# A minibinder against a Bacillales carbon monoxide dehydrogenase

Target, carbon monoxide dehydrogenase from Bacillales (possibly a single domain): MKKRFLIVLLLTGALINISINETVNAQSSDSPQPLEEFFPKIGYKTVESALKDFEQHYKKELKLPLRVPPISFTHRFGRFNNLDGDMNDTFELTMISDQFPQNHFKIDVRPVQHKIPFKKYISKVLKLKNGSDAAYINNPRFGFNMLVFERDGWQYMFGVDRDVSDKVTSEVLIEIANSIDYTNESIS

Starting binder, 68 residues: MTKKEILEALENAKPKSPEELLEFKDEMTREALKYADEDEDLMMDFLDWPHLAPILFYLNGAIVKIRR

Predicted structure:
Amino acid sequence: MKKRFLIVLLLTGALINISINETVNAQSSDSPQPLEEFFPKIGYKTVESALKDFEQHYKKELKLPLRVPPISFTHRFGRFNNLDGDMNDTFELTMISDQFPQNHFKIDVRPVQHKIPFKKYISKVLKLKNGSDAAYINNPRFGFNMLVFERDGWQYMFGVDRDVSDKVTSEVLIEIANSIDYTNESIS
Amino acid sequence: MTKKEILEALENAKPKSPEELLEFKDEMTREALKYADEDEDLMMDFLDWPHLAPILFYLNGAIVKIRR
Repeated sequence: MKKRFLIVLLLTGALINISINETVNAQSSDSPQPLEEFFPKIGYKTVESALKDFEQHYKKELKLPLRVPPISFTHRFGRFNNLDGDMNDTFELTMISDQFPQNHFKIDVRPVQHKIPFKKYISKVLKLKNGSDAAYINNPRFGFNMLVFERDGWQYMFGVDRDVSDKVTSEVLIEIANSIDYTNESIS
Repeated sequence: MTKKEILEALENAKPKSPEELLEFKDEMTREALKYADEDEDLMMDFLDWPHLAPILFYLNGAIVKIRR
């Protein structure tokens, strides 16, 4: 049975009382687990360790941006997503805040041979410093804004929570994307 | 899907463990990939989970931080 019906059918729930009732019930529950305990428990690990797994899987280097969005984060995690054990396996980086839930930045990477062909929701196309195109997705149907581009045989997807789009604009995402190739010698 | 719709879906599904949420996230990504060339609306709806799943995991034992 396809699970898309599970998601679509759940849209009909009782929206009005969720926020009020959860506030009351959450006070009777224990405090939430610290994110540094919760995310490793479910299978996340360090960005460096996830990057190593991804690079070993593909036998190819993945370069990450040297810049991050100009908003506050408290935690970052990595994951090598084993979706099919082959070319659909991806690298994931997530940066989050336990103080500001809207402060969420995500990088997903997959080989360009298995790229996701975004078309319908592209709101504009921007240029990277190297002259190639980056597609920006900004649509109120979704809870995130996204920059999609290709470099070095990889498709990169940068996602931010829509609620921070006033601070993390498409221009900011382009600056982050441009930092991937900004001197592979940033330490020298 | 909006963050409200995702939160409602999570509450109605009542996941039994955090590991089930991550497995469900991966399954939604697999479903998104099936529709990538054929139905971009379904693809994007399934793909939304991987972006918001870390925040949704927090909801199960938490103060309602992501409703602001």

The site combined hydrophobic patches with scattered charges. The binder's second helix ran past target F38, I42, R79, E92 and L83. Its third helix met target F118, Y121, F142 and F144, bordered by K120 and R141.

All structures and binding effects here were computed, and none was measured. Each trial modified the baseline, the best design up to that point.

## 1. A13K+R30E+L52M

The A13K+R30E+L52M variant showed greatly reduced predicted binding. Binder R30, in helix 2, had rested on target L83. The glutamate instead hydrogen-bonded to the target's 86–88 backbone, close to the like charge of D86. Binder M52 reached target L11, while K13 made no lasting contact. Charge repulsion may have contributed, but no mutation was isolated.

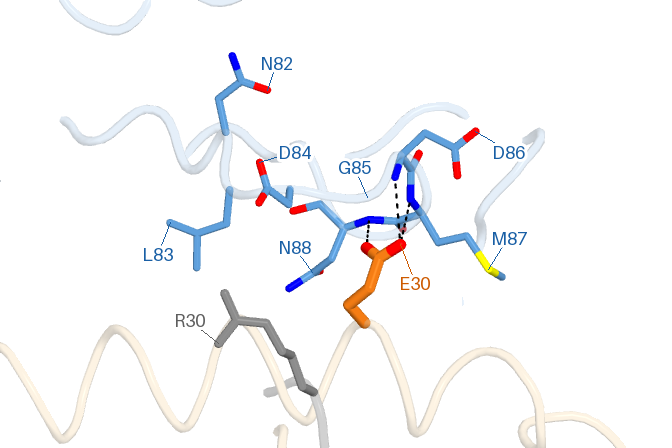
R30E near target L83, D86, M87 and N88, with the old side chain gray, the new one orange and the target blue. The close-ups each come from a single predicted structure, whose polar contacts are dashed; a bond that most other predictions lack is treated as absent in the text.

## 2. L22I

Against the baseline, L22I was predicted to be equivalent and was not kept. This helix 2 residue retained target I42 and exchanged G43 for R79, suggesting that either branched hydrophobic shape could cover I42.

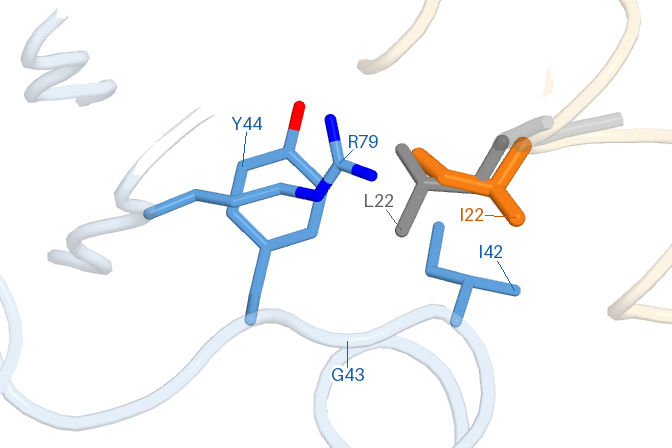
L22I beside target I42, G43 and R79.

## 3. E27F

As a result of E27F, predicted affinity fell. Binder E27, in helix 2, had no persistent partner. The phenylalanine found target V8, but the binder shifted and its E40 stopped packing against target Y121. These contacts did not clearly explain the decline.

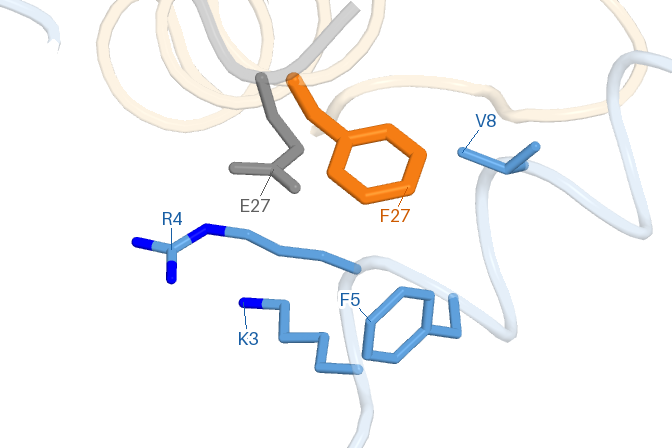
E27F with target F5 and V8.

## 4. R30H+D37S+F46M

For R30H+D37S+F46M, the computed verdict was strongly unfavorable. The shorter histidine only grazed target L83, loop residue 37 lost its faint contact with target P117, and position 46 stayed unengaged. Binder T29 and L33 also left target L83 and N88, so a loosened helix 2 was a plausible cause.

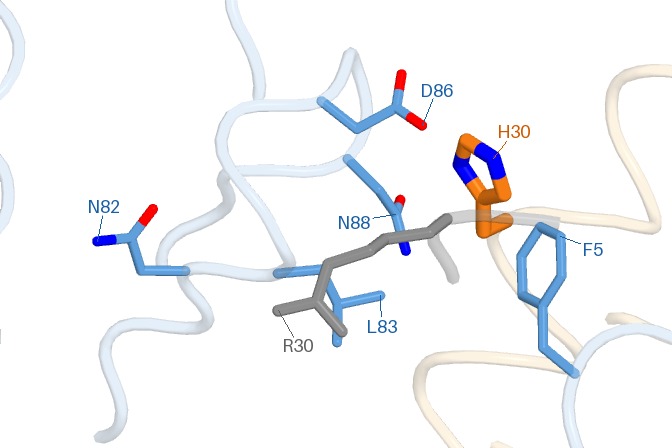
R30H near target L83, D86 and N88.

## 5. D26R

Introducing D26R sharply decreased predicted affinity. Binder D26 had formed a salt bridge with target R79 and lain against L83. The variant had no reliable placement on the target, probably because the mutation removed that pairing and brought two positive charges together.

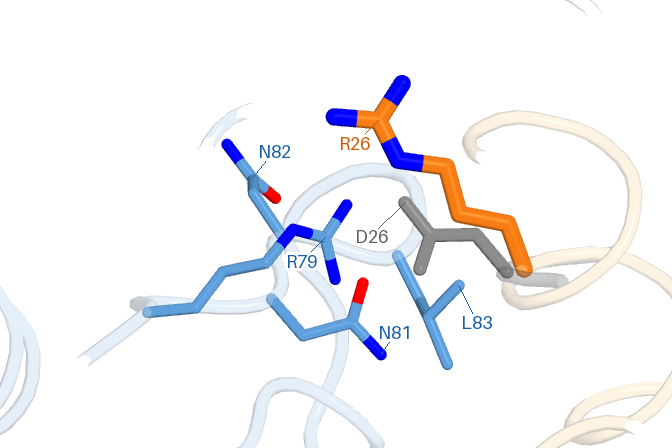
D26R with target R79, N81 and L83.

## 6. E40D

The E40D variant showed essentially unchanged predicted binding and was not retained. In helix 3, the shorter aspartate gave up packing against target F118 but preserved hydrogen bonds to the backbone of K119 and K120. A carboxylate to accept those bonds apparently mattered more than its reach.

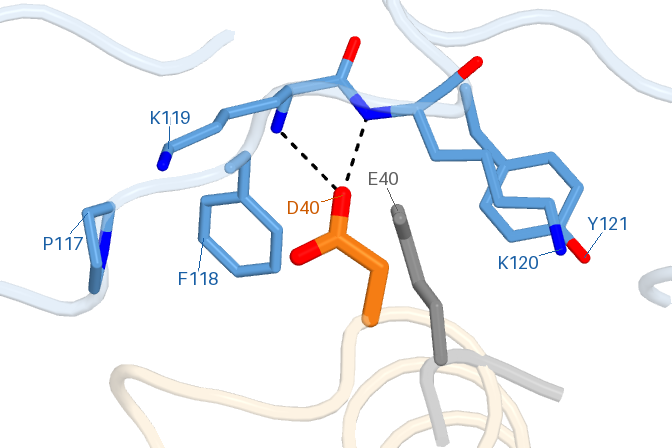
E40D beside the target stretch from P117 to Y121.

## 7. K25L

Compared with the baseline, K25L was predicted to bind far worse. Binder K25 had paired with target E92 despite lying near positive R79. Leucine removed both the attraction and the repulsion and found no partner, while binder T29 left target L83. This charged patch seemed to offer a hydrophobic side chain little.

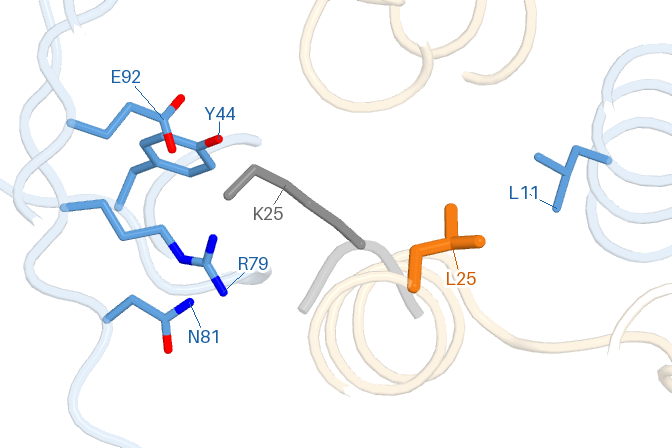
K25L near target R79 and E92.

## 8. A13S+P18A+L33Y

With A13S+P18A+L33Y, predicted affinity declined. At binder position 33, tyrosine extended the contact with target N88 to M87, R110 and I116. However, position 18 moved from target F38 to I42, and binder R30 lost target L83. S13 remained unengaged. Broader contact at one position did not secure a better design.

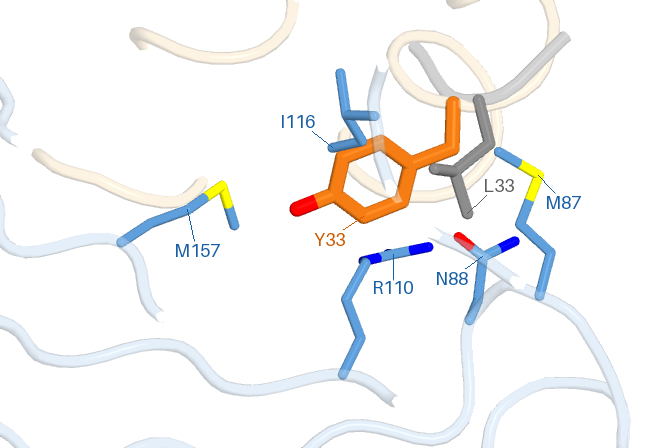
L33Y with target M87, N88, R110 and I116, the old binder superimposed on the new pose.

## 9. F24Q+K25Y+D48L

The computed verdict on F24Q+K25Y+D48L was strongly unfavorable. Binder Y25 lost the salt bridge to target E92, echoing K25L. In helix 3, L48 failed to keep the aspartate's contact with target F144, despite being more hydrophobic. Binder Q24 merely brushed target A14. Either lost contact could have contributed.

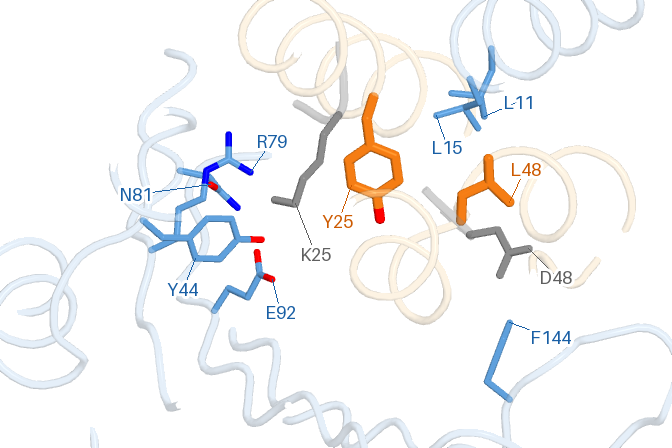
D48L and K25Y with target F144, R79 and E92.

## 10. V64N

Introducing V64N increased predicted affinity, and the variant became the baseline. The loop valine had scarcely reached target T23, and asparagine had no stable partner. In the shifted complex, binder R30 formed a salt bridge with target D84, A36 met target M87, and H51 met target G159. The benefit therefore appeared indirect.

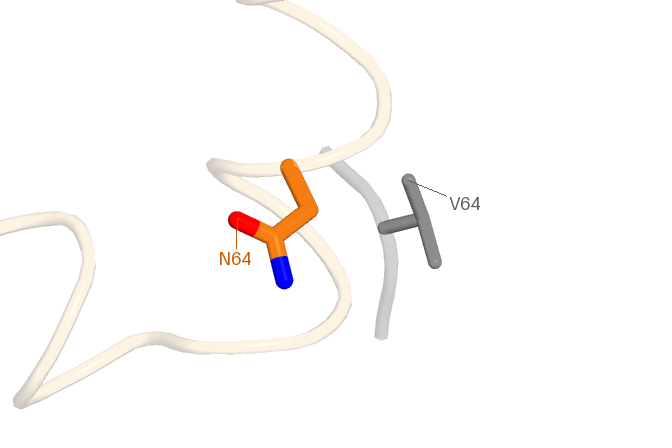
V64N, with the old binder superimposed on the new pose and no target residue near enough to draw.

## 11. L22E+E27L+H51F

The L22E+E27L+H51F variant showed much weaker predicted binding. Binder E22 left target I42 and paired with R79, while binder D26 lost its own bridge to that arginine. L27 met target F5. Binder F51 kept target K106 and F144 but exchanged H104 and G159 for M157. The displacement of D26 offered one possible explanation.

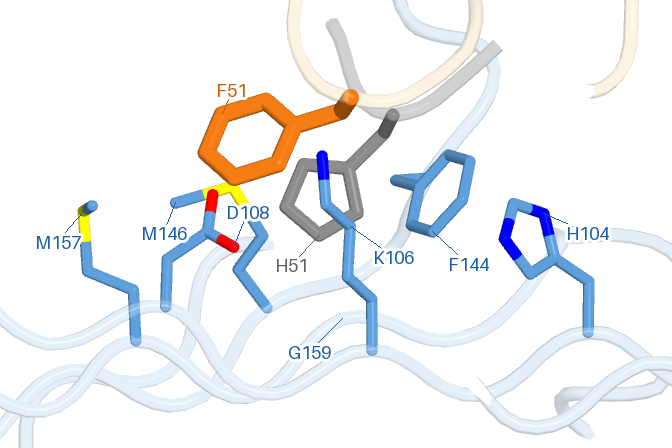
H51F among target H104, K106, F144, M157 and G159.

## 12. R30E+L33M+Y58R

Relative to the baseline, R30E+L33M+Y58R was predicted to be far worse. Binder E30 again moved toward the target's 86–88 backbone, giving up L83 and the D84 salt bridge. M33 lost target N88 and I116 while reaching R110. Binder R58 abandoned the tyrosine's seat along target P32–F38 for P101. Blame could not be apportioned, although R30E had now appeared in two large declines.

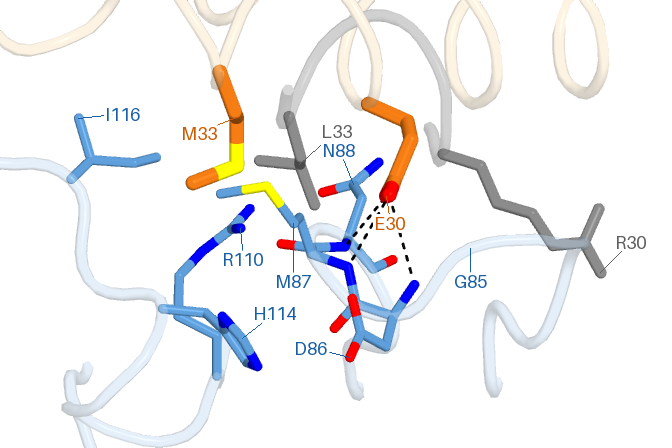
R30E and L33M with target D86, M87, N88, R110 and I116.

## 13. K14N+H51F+Y58R

As a result of K14N+H51F+Y58R, predicted affinity rose, giving a new baseline. Binder F51 lost the histidine's hydrogen bond with target H104 but lay against H104, K106, F144, G159, V160 and D161, a broad surface plausibly suited to a nonpolar ring. This time R58 stayed on target P32, L35 and F38 and hydrogen-bonded to the Q33 backbone. Loop residue N14 remained unengaged. Both H51F and Y58R had appeared in poorer combinations, so context evidently mattered.

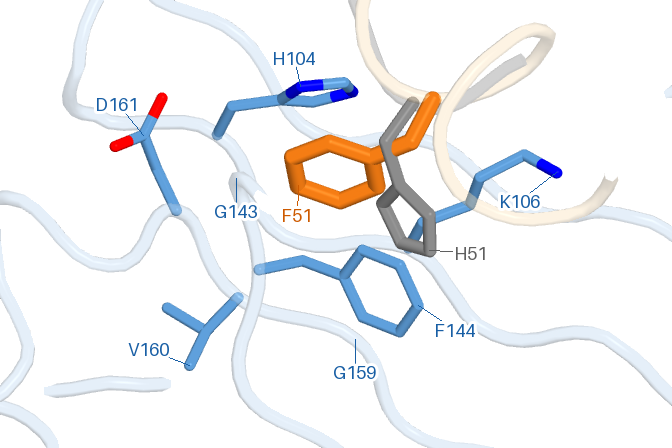
H51F with target H104, K106, F144 and G159–D161.

## 14. D26Y+L33S+A62E

For D26Y+L33S+A62E, the computed verdict was strongly unfavorable. Binder Y26 hydrogen-bonded to target R79 and N81 but could not supply a salt bridge, and neighboring K25 lost target E92. The small S33 left target I116 and only skimmed M87 and N88. Loop residue E62 found no partner. Charge pairing and packing had been weakened together.

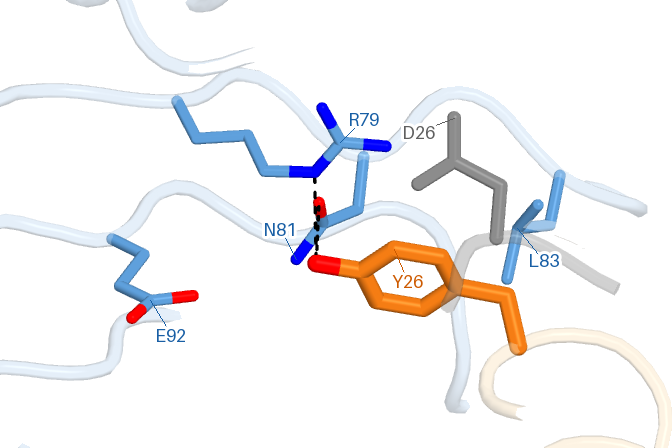
D26Y beside target R79, N81, L83 and E92.

## 15. L33M

Introducing L33M left predicted affinity about the same, and leucine was retained. Methionine preserved contact with target M87, N88 and I116 and added R110, while binder R30 traded its target D84 salt bridge for a hydrogen bond to the L83 backbone. Either hydrophobic chain seemed adequate here.

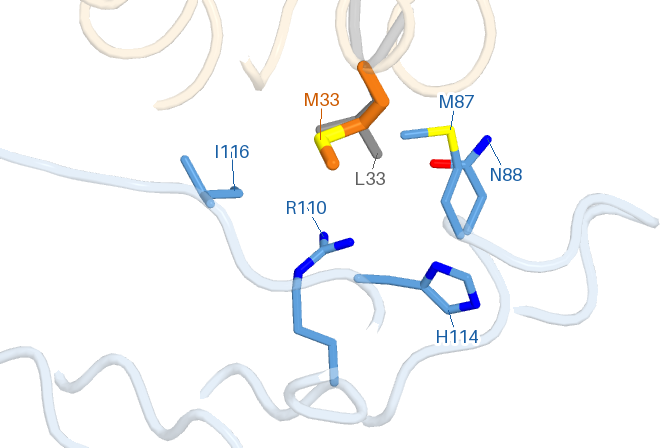
L33M with target M87, N88, R110 and I116.

## 16. D26P+E40R+F51Y

The D26P+E40R+F51Y variant showed severely reduced predicted binding, and no dependable complex emerged. In the binder, proline removed the partner of target R79 and risked distorting helix 2. Arginine replaced the carboxylate that had engaged the target's K119–Y121 backbone, and tyrosine added a hydroxyl to the ring beside target F144. Their separate effects remained unknown.

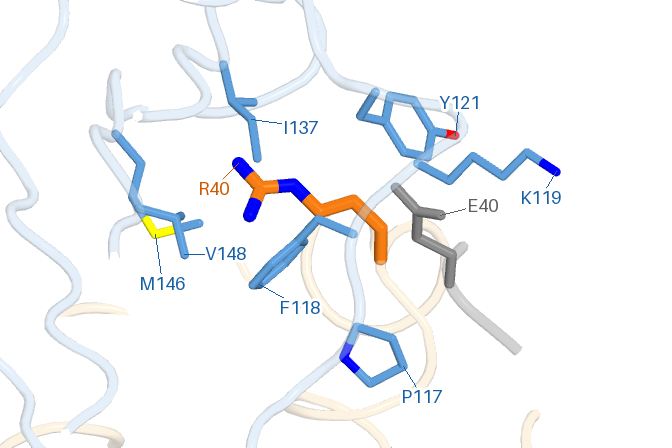
E40R near target F118, K119 and Y121, the variant superimposed on the earlier design's pose.

## 17. L22E+E27L+P50M

Against the baseline, L22E+E27L+P50M was predicted to bind better and took its place. Unlike in trial 11, binder E22 kept target I42 and paired with R79 without displacing binder D26. L27 and M50 made no lasting contacts, although removing a proline may have altered helix 3. Binder L47 left target F144 and gained I116 and M146. Binder K25 lost its bridge to target E92, which was thus dispensable in this setting. No single mutation could be credited.

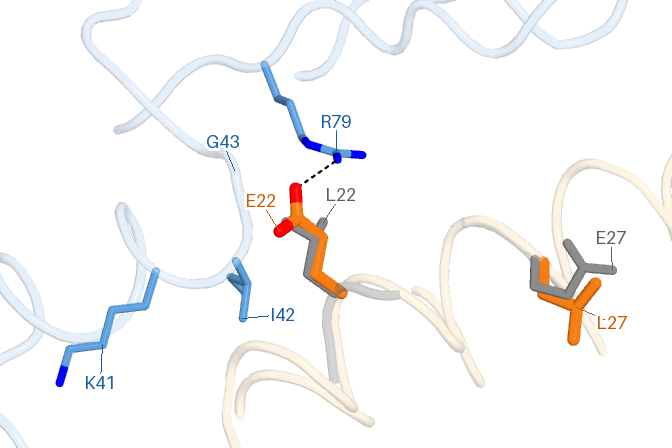
L22E and E27L with target K41, I42, G43 and R79.

## 18. E22N+L47V+R58K

With E22N+L47V+R58K, much predicted affinity was lost, and the baseline stood. Each mutation resembled the original residue but did less. Binder N22 reduced the salt bridge with target R79 to a hydrogen bond. The shorter V47 no longer reached target I116 or F118. K58 kept only target L35, losing P32, F38 and the Q33 hydrogen bond. The losses may have accumulated.

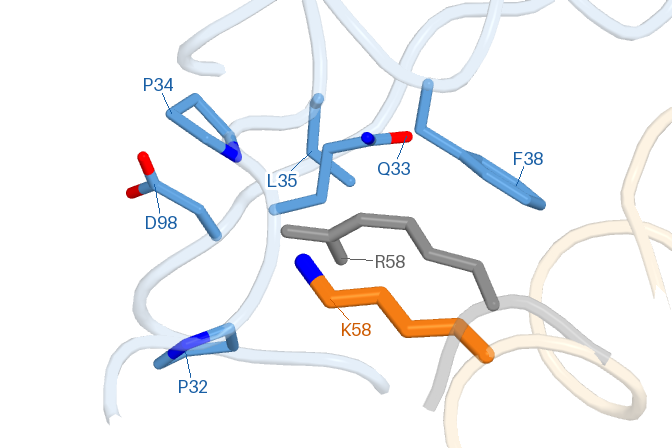
R58K beside target P32, Q33, L35 and F38.

## The resulting design

The best design came from trial 17 and carried K14N+L22E+E27L+P50M+H51F+Y58R+V64N. It was predicted to bind far better than the starting binder, with a confidently modelled interface.

Final sequence: MTKKEILEALENANPKSPEELEEFKDLMTREALKYADEDEDLMMDFLDWMFLAPILFRLNGAINKIRR

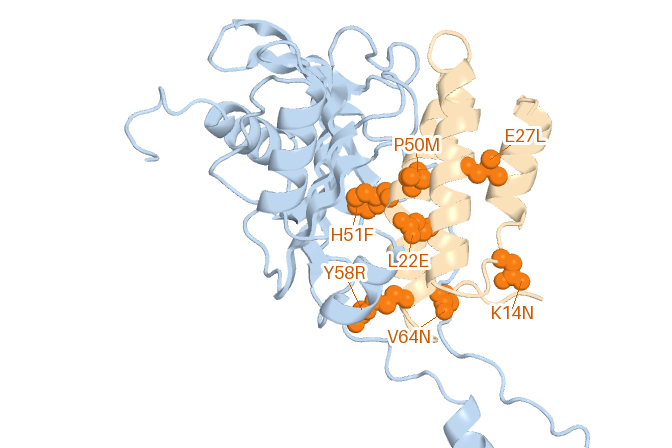
The whole final complex, with the target pale blue, the binder pale orange and side chains that differ from the start as orange spheres.

## What the target wanted from a binder

Along binder helix 2, the predictions favored acidic side chains facing target R79. The clearest was D26, since every variant replacing it fared far worse. E22 could join it when contact with target I42 was preserved. Lysine was preferred over leucine at 25, R30 stayed on target L83, and leucine or methionine served at 33.

Along helix 3, the predictions favored a carboxylate at 40 for the target's K119–Y121 backbone, with binder D41 and D45 opposite target K120 and R141. Binder M44, L47 and F51 covered the hydrophobic surface around target F118, F144 and M146, while P18, F57 and R58 met target F38. Several of these positions were never varied, and F51 and R58 gained favor only in combination. A polar asparagine was preferred to valine at loop position 64, apparently indirectly.

The predictions argued against a positive charge at binder position 26, leucine at 25 and phenylalanine at 27. Less directly, they disfavored an acid at 30 and smaller side chains at 33 and 47. New contacts were a poor guide when the binder slid off its existing ones to make them.